# Editing a minibinder against an Acidithiobacillus antibiotic biosynthesis monooxygenase

The site on this Acidithiobacillus antibiotic biosynthesis monooxygenase posed a mixed chemical problem. A strand edge exposed backbone groups that could take hydrogen bonds, while the helices beside it presented nonpolar side chains interspersed with serines and lysines. A 70-residue minibinder had to fit both surfaces at once. All structures and binding effects described here were computed, and none was measured.

Target sequence: MHARGEVTPRVGSNDFYLITTCKITEHDAPNFLTQFVTAREYIRHQPGFIRHHLFENHHPDAAFRFINVAAWQSMKDFVTAFSSPEFKKLIKGGFDYSSQIIVARRATALGSIF

Starting binder: MNHELRVTSLDGKRYAAVRSYKDGDKYIVELEEIDPDGNYSYDRYEVDNEDDAWDKVVELQKSLADKFES

This is the structural model for those sequences.
């Protein structure tokens, strides 16, 4: 059991949310997804990784075909994982992405809305 | 190749962005920062190949991670 595993998600901390948008053509989508799955198998086992969700917008007019939202324990953990020689080998050069780290508290203040 | 990482600190006072892209035959890496006092800085690095750009990006992101706390 994880030391913090009594509560899922992580107890009492802010998560760092990494939001990555990818402009991928319909033609390239299968190759992107294959590479993403391979990279994900490495990333999901790295220290500080919490979870992710990959969204694909099938709409033909979509500005971004893929958006990934990943939760990490810290920026240092994310940088360590994405800087590794192993990760470098797993990703295919040539696809573009834009990532934002928003230091985000869980929206516990959403109680004011809900 | 067009990659960007943007980060804002929890208190909203520190900002940084690391960008990398190909410009003709060259690879550009950019570092943009606003420190907590509001001072702006911009650094531009020009390298010859993608591996050198990767290494520069890694160097910059590791330095930024030390500045940003969870």
């Amino acid at each position: 059991m994880h030391a913090r595993g009594e509560v899922t998600p992580r107890v009492g901390s802010n998560d760092f949310y990494l939001i990555t948008t990818c402009k991928i053509t319909e033609h390239d989508a299968p190759n992107f997804l294959t590479q993403f799955v391979t990279a994900r198998e490495y990333i999901r086992h790295q220290p500080g990784f919490i979870r992710h969700h990959l969204f694909e917008n099938h709409h033909p007019d979509a500005a971004f075909r893929f958006i990934n939202v990943a939760a990490w324990q810290s920026m240092k953990d994310f940088v360590t994982a994405f800087s590794s020689p192993e990760f470098k080998k797993l990703i295919k050069g040539g696809f573009d992405y834009s990532s934002q780290i928003i230091v985000a508290r869980r929206a516990t203040a959403l109680g004011s809305i809900f | 190749m067009n990659h960007e990482l943007r980060v804002t600190s929890l208190d909203g006072k520190r900002y940084a962005a690391v960008r990398s892209y190909k410009d003709g035959d060259k690879y550009i890496v950019e570092l943009e920062e606003i420190d907590p006092d509001g001072n702006y800085s911009y650094d531009r690095y020009e390298v010859d190949n993608e591996d050198d750009a990767w290494d520069k990006v890694v160097e910059l992101q590791k330095s930024l991670a030390d500045k940003f706390e969870s």

At the start, the binder's first strand ran along target residues 96–101, and its helix lay across target residues 75–91. Each variant was made from the parent sequence, the best design up to that point. Edits always name binder residues, and the partners they touch belong to the target.

## L5I, R6L and W54F

In the binder strand, L5 touched target F78, S99 and I101, and R6 paired its backbone with S99 and I101. In the helix, W54 rested on target S83, K88 and I91. The variant came out far behind in the prediction. I5 kept only I101, F54 kept only K88, and the strand pairing slid by two residues. Thinning both nonpolar contacts at once may have been the cost, though no edit was isolated.

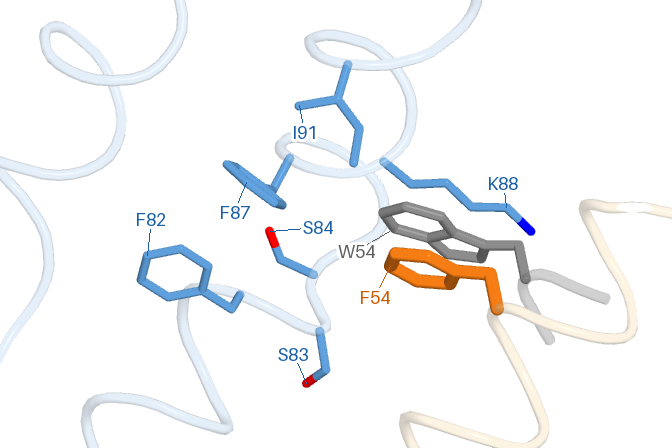
Binder edit W54F, with the old side chain in gray, the new one in orange, and target residues including S83, K88 and I91 in blue. Throughout, dashed lines are the polar contacts of just the one model drawn; the text counts only contacts that most of the models share.

## H3N, S20G and Q61R

Binder H3 hydrogen-bonded to the backbone of target F95 and lay against D96 and Y97. Helix residue Q61 touched target V79, while S20, in the second strand, had no lasting partner. The prediction put this variant behind. The binder shifted, N3 only grazed target S99, and R61 stayed on V79. Glycine may have loosened the binder's sheet, but the contacts did not single out a cause.

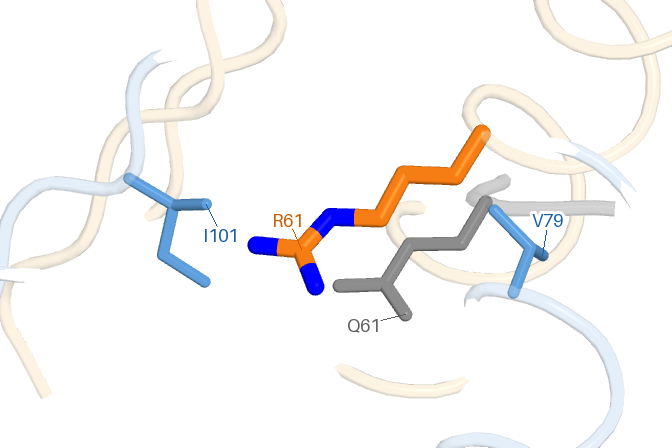
Binder edit Q61R beside target V79 and I101.

## N2D, A65L and E69L

Binder N2 made backbone hydrogen bonds with target D96 and Y97, A65 sat against M75 and K76, and the loop residue E69 brushed target F16. This combination fell far behind in the prediction. No reliable placement of the binder emerged. Repulsion between D2 and target D96, or crowding by L65, could have contributed.

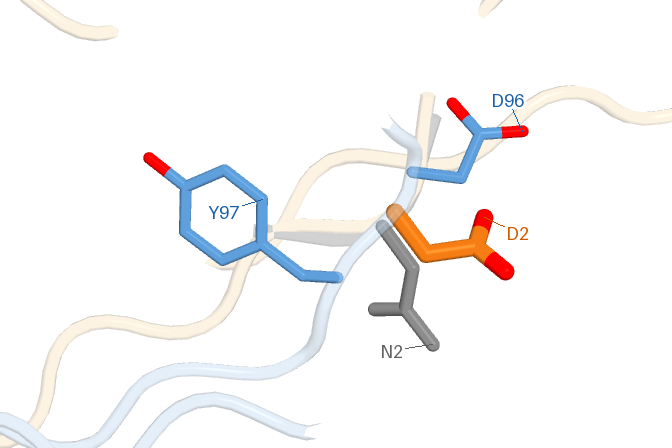
Binder edit N2D with target D96 and Y97.

## L5Y, V7Y and W54E

These edits replaced binder L5, on target F78, S99 and I101; V7, on M75 and I101; and W54, on S83, K88 and I91. The variant came out far behind in the prediction, with no dependable bound arrangement. The tyrosines were plausibly too bulky, and glutamate removed a broad nonpolar face.

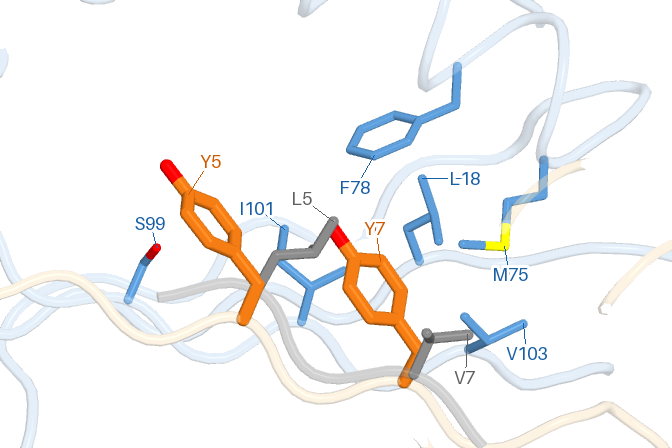
Binder edits L5Y and V7Y near target M75, F78, I101 and V103.

## R6P, Q61M and S70D

Binder R6 paired with target S99 and I101, Q61 touched V79, and the terminal S70 had no regular partner. In the prediction, the variant ended up behind. M61 reached target M75, F78 and V79 as the binder shifted, but P6 lost the backbone pairing and only touched Q100. Proline has no amide hydrogen to donate, which probably outweighed the added helix contacts.

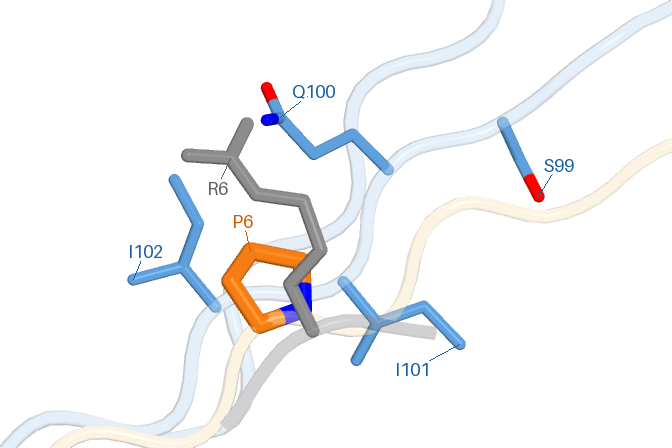
Binder edit R6P along target S99, Q100, I101 and I102.

## K62R, L64Y and A65K

In the binder helix, K62 lightly touched target V79 and S83, L64 brushed M75, and A65 sat against M75 and K76. The prediction left the variant far behind and could not place it with confidence. A long, positive side chain at position 65 may have crowded and repelled target K76.

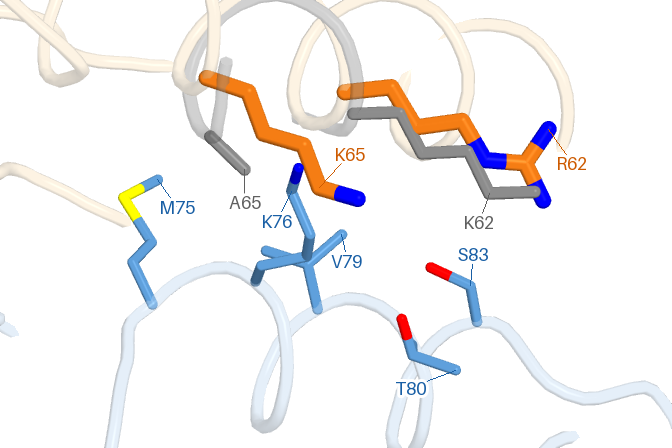
Binder edits A65K and K62R, laid onto the parent's pose, near target M75, K76, V79 and S83.

## E4T, T8I and L64F

Binder E4 paired with the backbone of target Y97 and S99 and hydrogen-bonded to S98. T8 skimmed target I101 and V103, and L64 skimmed M75. These edits came out far behind in the prediction. Without a trustworthy model of the complex, the cause remained unclear.

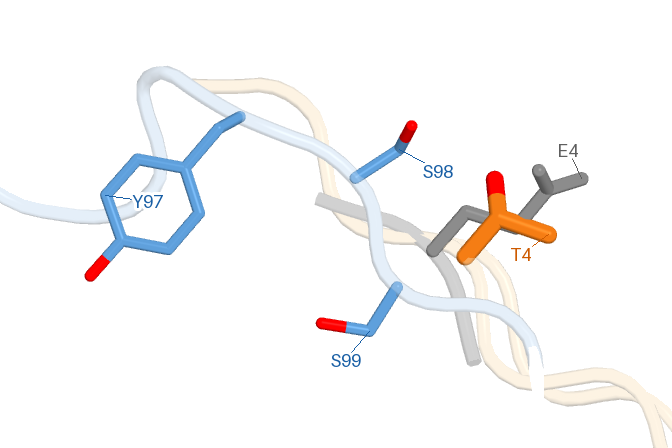
Binder edit E4T with target Y97, S98 and S99.

## H3Y, L5I and T8Y

All three edits lay in the binder's first strand, where H3 met target residues 95–97, L5 touched F78, S99 and I101, and T8 grazed I101 and V103. The variant landed behind in the prediction. Y3 moved onto target I101, I5 touched F78, I101 and V103, and Y8 hardly reached R105. The new contacts apparently did not repay those lost at target residues 96–98.

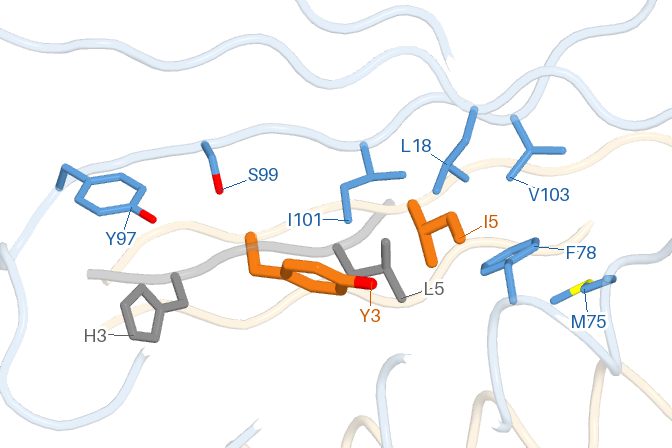
Binder edits L5I and H3Y near target F78, Y97, I101 and V103.

## H3A, R6Q and Q61L

Binder H3 contacted target residues 95–97, R6 paired with the target strand and leaned on Q100, and Q61 touched V79. This variant came out about level in the prediction and was not carried forward. A3 still touched target Y97, Q6 kept the backbone pairing, and L61 reached F82 as well as V79. Either the histidine and arginine side chains mattered little, or gains along the helix offset their loss.

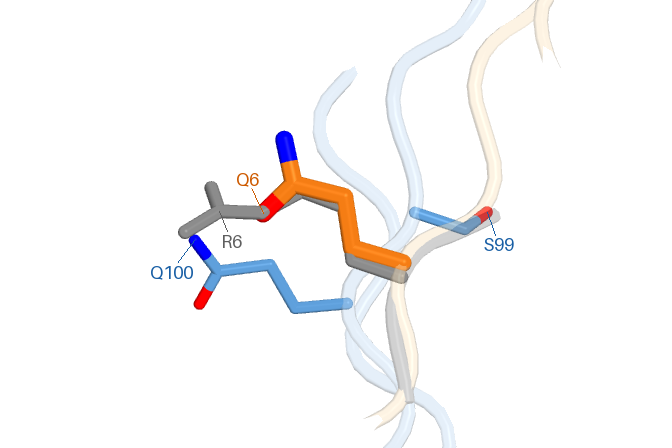
Binder edit R6Q beside target S99 and Q100.

## H3V, K62Q and A65E

Binder H3 met target residues 95–97, K62 brushed V79 and S83, and A65 lay against M75 and K76. The prediction placed this variant far behind. The binder took up a different position, with V3 on target I101, Q62 without a lasting partner, and E65 just reaching V11 and F16. As with leucine and lysine, glutamate may have been too large for the space that A65 filled.

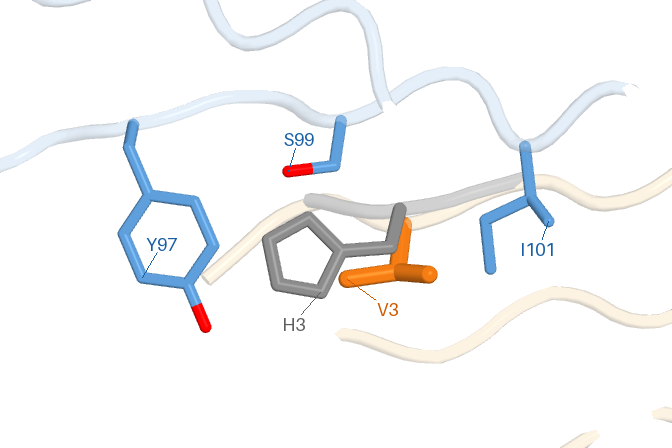
Binder edit H3V, with the parent laid onto the new pose, near target Y97, S99 and I101.

## H3N, E50F and W54F

Binder H3 lay against the target loop, helix residue E50 had no lasting contact, and W54 rested on target S83, K88 and I91. The variant came out ahead in the prediction and became the parent sequence. F50 covered target I91 and K92, while F54 kept the tryptophan's partners and added F87. The strand slid along, with binder N2 now pairing with target S99 and N3 hydrogen-bonding to it.

H3N and W54F had each appeared in a losing variant, which suggested that the new aromatic contact at position 50, or the combination, made the difference.

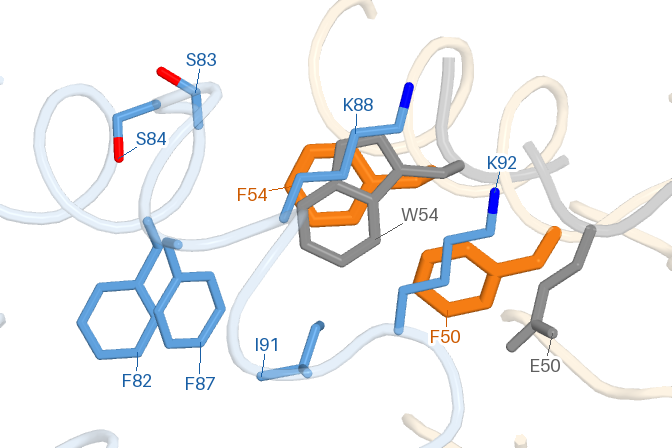
Binder edits W54F and E50F with target S83, F87, K88, I91 and K92.

## N2Y, V58S and Q61L

Binder N2 hydrogen-bonded to target S98 and paired with S99. In the helix, V58 rested on target S83 and Q61 on V79. The prediction put this variant ahead, and all three edits joined the parent sequence. Y2 held target S98 and S99 through backbone hydrogen bonds, S58 added a hydrogen bond to S83, and L61 stayed on V79. Setting a hydroxyl opposite a hydroxyl and a leucine opposite a valine plausibly improved the chemical match, though the edits' shares could not be separated.

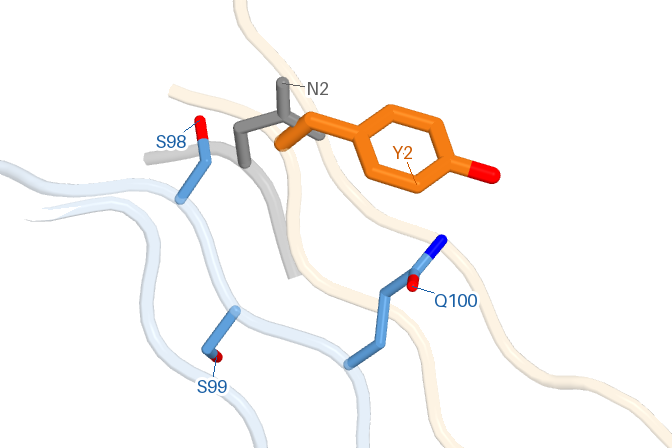
Binder edit N2Y beside target S98, S99 and Q100.

## F54I, K62F and S70V

Binder F54 lay on target S83, F87, K88 and I91, K62 touched V79, and S70 hydrogen-bonded to R105. The variant dropped far behind in the prediction. I54 reached only target F82 and K88, F62 spread over K76, V79 and T80, and V70 moved to M75. Binder D51 also lost its salt bridge to K88, and S58 its hydrogen bond. Isoleucine probably could not cover the patch as the flat ring had.

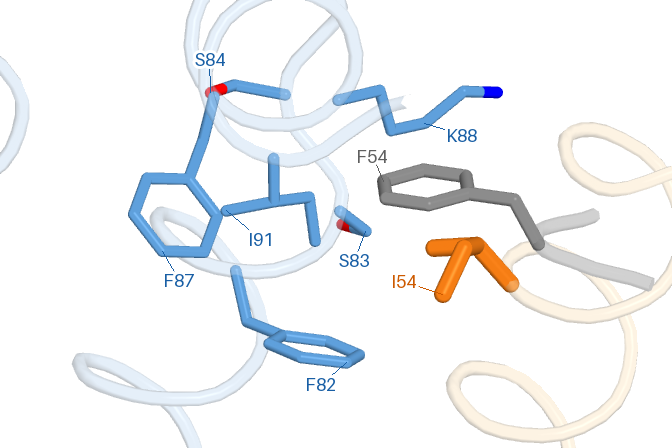
Binder edit F54I with target F82, S83, F87, K88 and I91.

## D51Q, D55W and D66Y

These three aspartates of the binder helix formed salt bridges: D51 with target K88 and K92, D55 with K88, and D66 with K76. Replacing them left the variant far behind in the prediction. Q51 and Y66 found no regular partners, and W55 merely leaned on K88. The target's lysines appeared to need opposing charges.

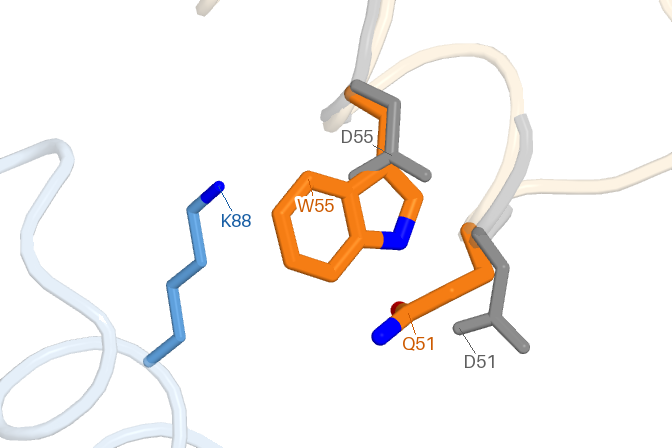
Binder edits D51Q and D55W, with the parent laid onto the new pose, beside target K88.

## Y2R, R6V and F54W

Binder Y2 made backbone hydrogen bonds with target S98 and S99, R6 paired with I101 and V103, and F54 covered S83, F87, K88 and I91. This variant came out behind in the prediction. R2 and V6 kept the backbone bonds, and V6 also touched target I102. W54 hydrogen-bonded to the backbone of target F82 but left S83, and binder S58 lost its hydrogen bond there. The larger ring may have disturbed the helix's fit.

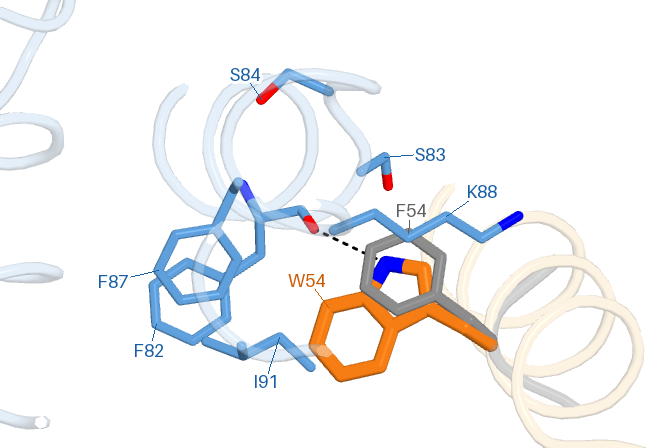
Binder edit F54W with target F82, S83, F87, K88 and I91.

## Y2N, L5F and F54W

Binder Y2 held target S98 and S99, L5 sat on I101 and V103, and F54 occupied its patch from S83 to I91. In the prediction, the combination finished behind. N2 only grazed target D96 and Y97, F5 touched F78, F82 and I101, and W54 traded S83 for F82. The extra aromatic contact apparently did not make up for the lost hydrogen bonds at binder positions 2 and 58.

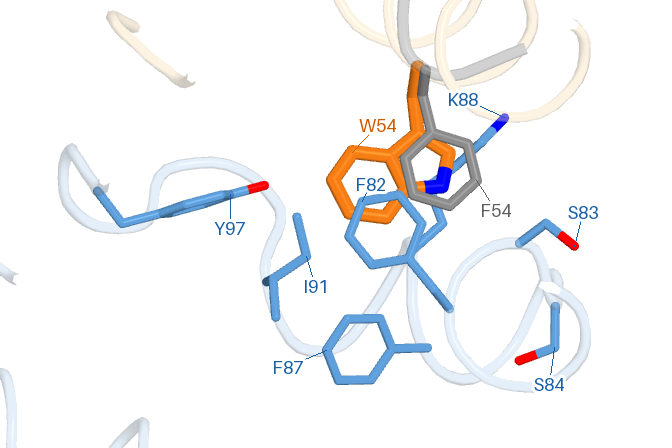
Binder edit F54W near target F82, F87, K88, I91 and Y97.

## N3S, F50L and L61F

Binder N3 made hydrogen bonds to target S99, F50 covered I91 and K92, and L61 touched V79. The variant came out far behind in the prediction. S3 scarcely reached S99, L50 had no lasting contact, and F61 remained on V79. The smaller side chains at positions 3 and 50 probably fell short of their partners, and polar contacts from binder Y2, D51 and S58 were lost as well.

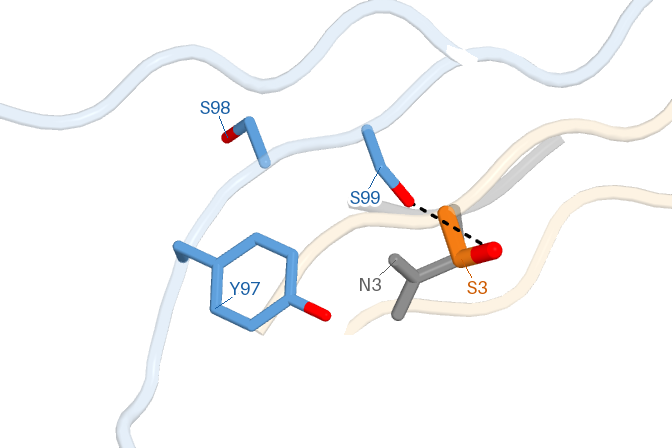
Binder edit N3S beside target Y97, S98 and S99.

## The resulting design

The best design carried N2Y, H3N, E50F, W54F, V58S and Q61L. It came out far ahead of the starting binder in the prediction, with a confidently modelled interface.

Final binder: MYNELRVTSLDGKRYAAVRSYKDGDKYIVELEEIDPDGNYSYDRYEVDNFDDAFDKVSELLKSLADKFES

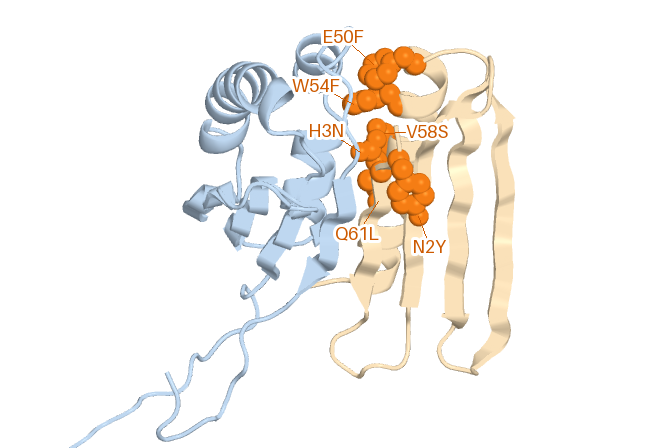
The whole final complex, with the target in pale blue, the binder in pale orange, and the side chains that differ from the start as orange spheres.

## What this target wanted from a binder

The predictions favored a binder strand whose positions 2, 4 and 6 paired with the backbone of target S99, I101 and V103. Between them, an asparagine at position 3 hydrogen-bonded to S99, and modest aliphatic side chains at 5 and 7 covered target M75, I101 and V103.

On the helix, they favored phenylalanines at 50 and 54 over target F87, K88, I91 and K92, a serine at 58 opposite S83, a leucine at 61 on V79, and an alanine at 65. Aspartates at 51, 55 and 66 balanced target K76, K88 and K92.

Variants fell behind in the prediction when they included a proline in the paired strand, aromatic rings at 5 or 7, a larger residue at 65, a replacement for either phenylalanine, or neutral residues in place of the aspartates. Because edits always came in threes, these preferences described combinations more securely than single residues.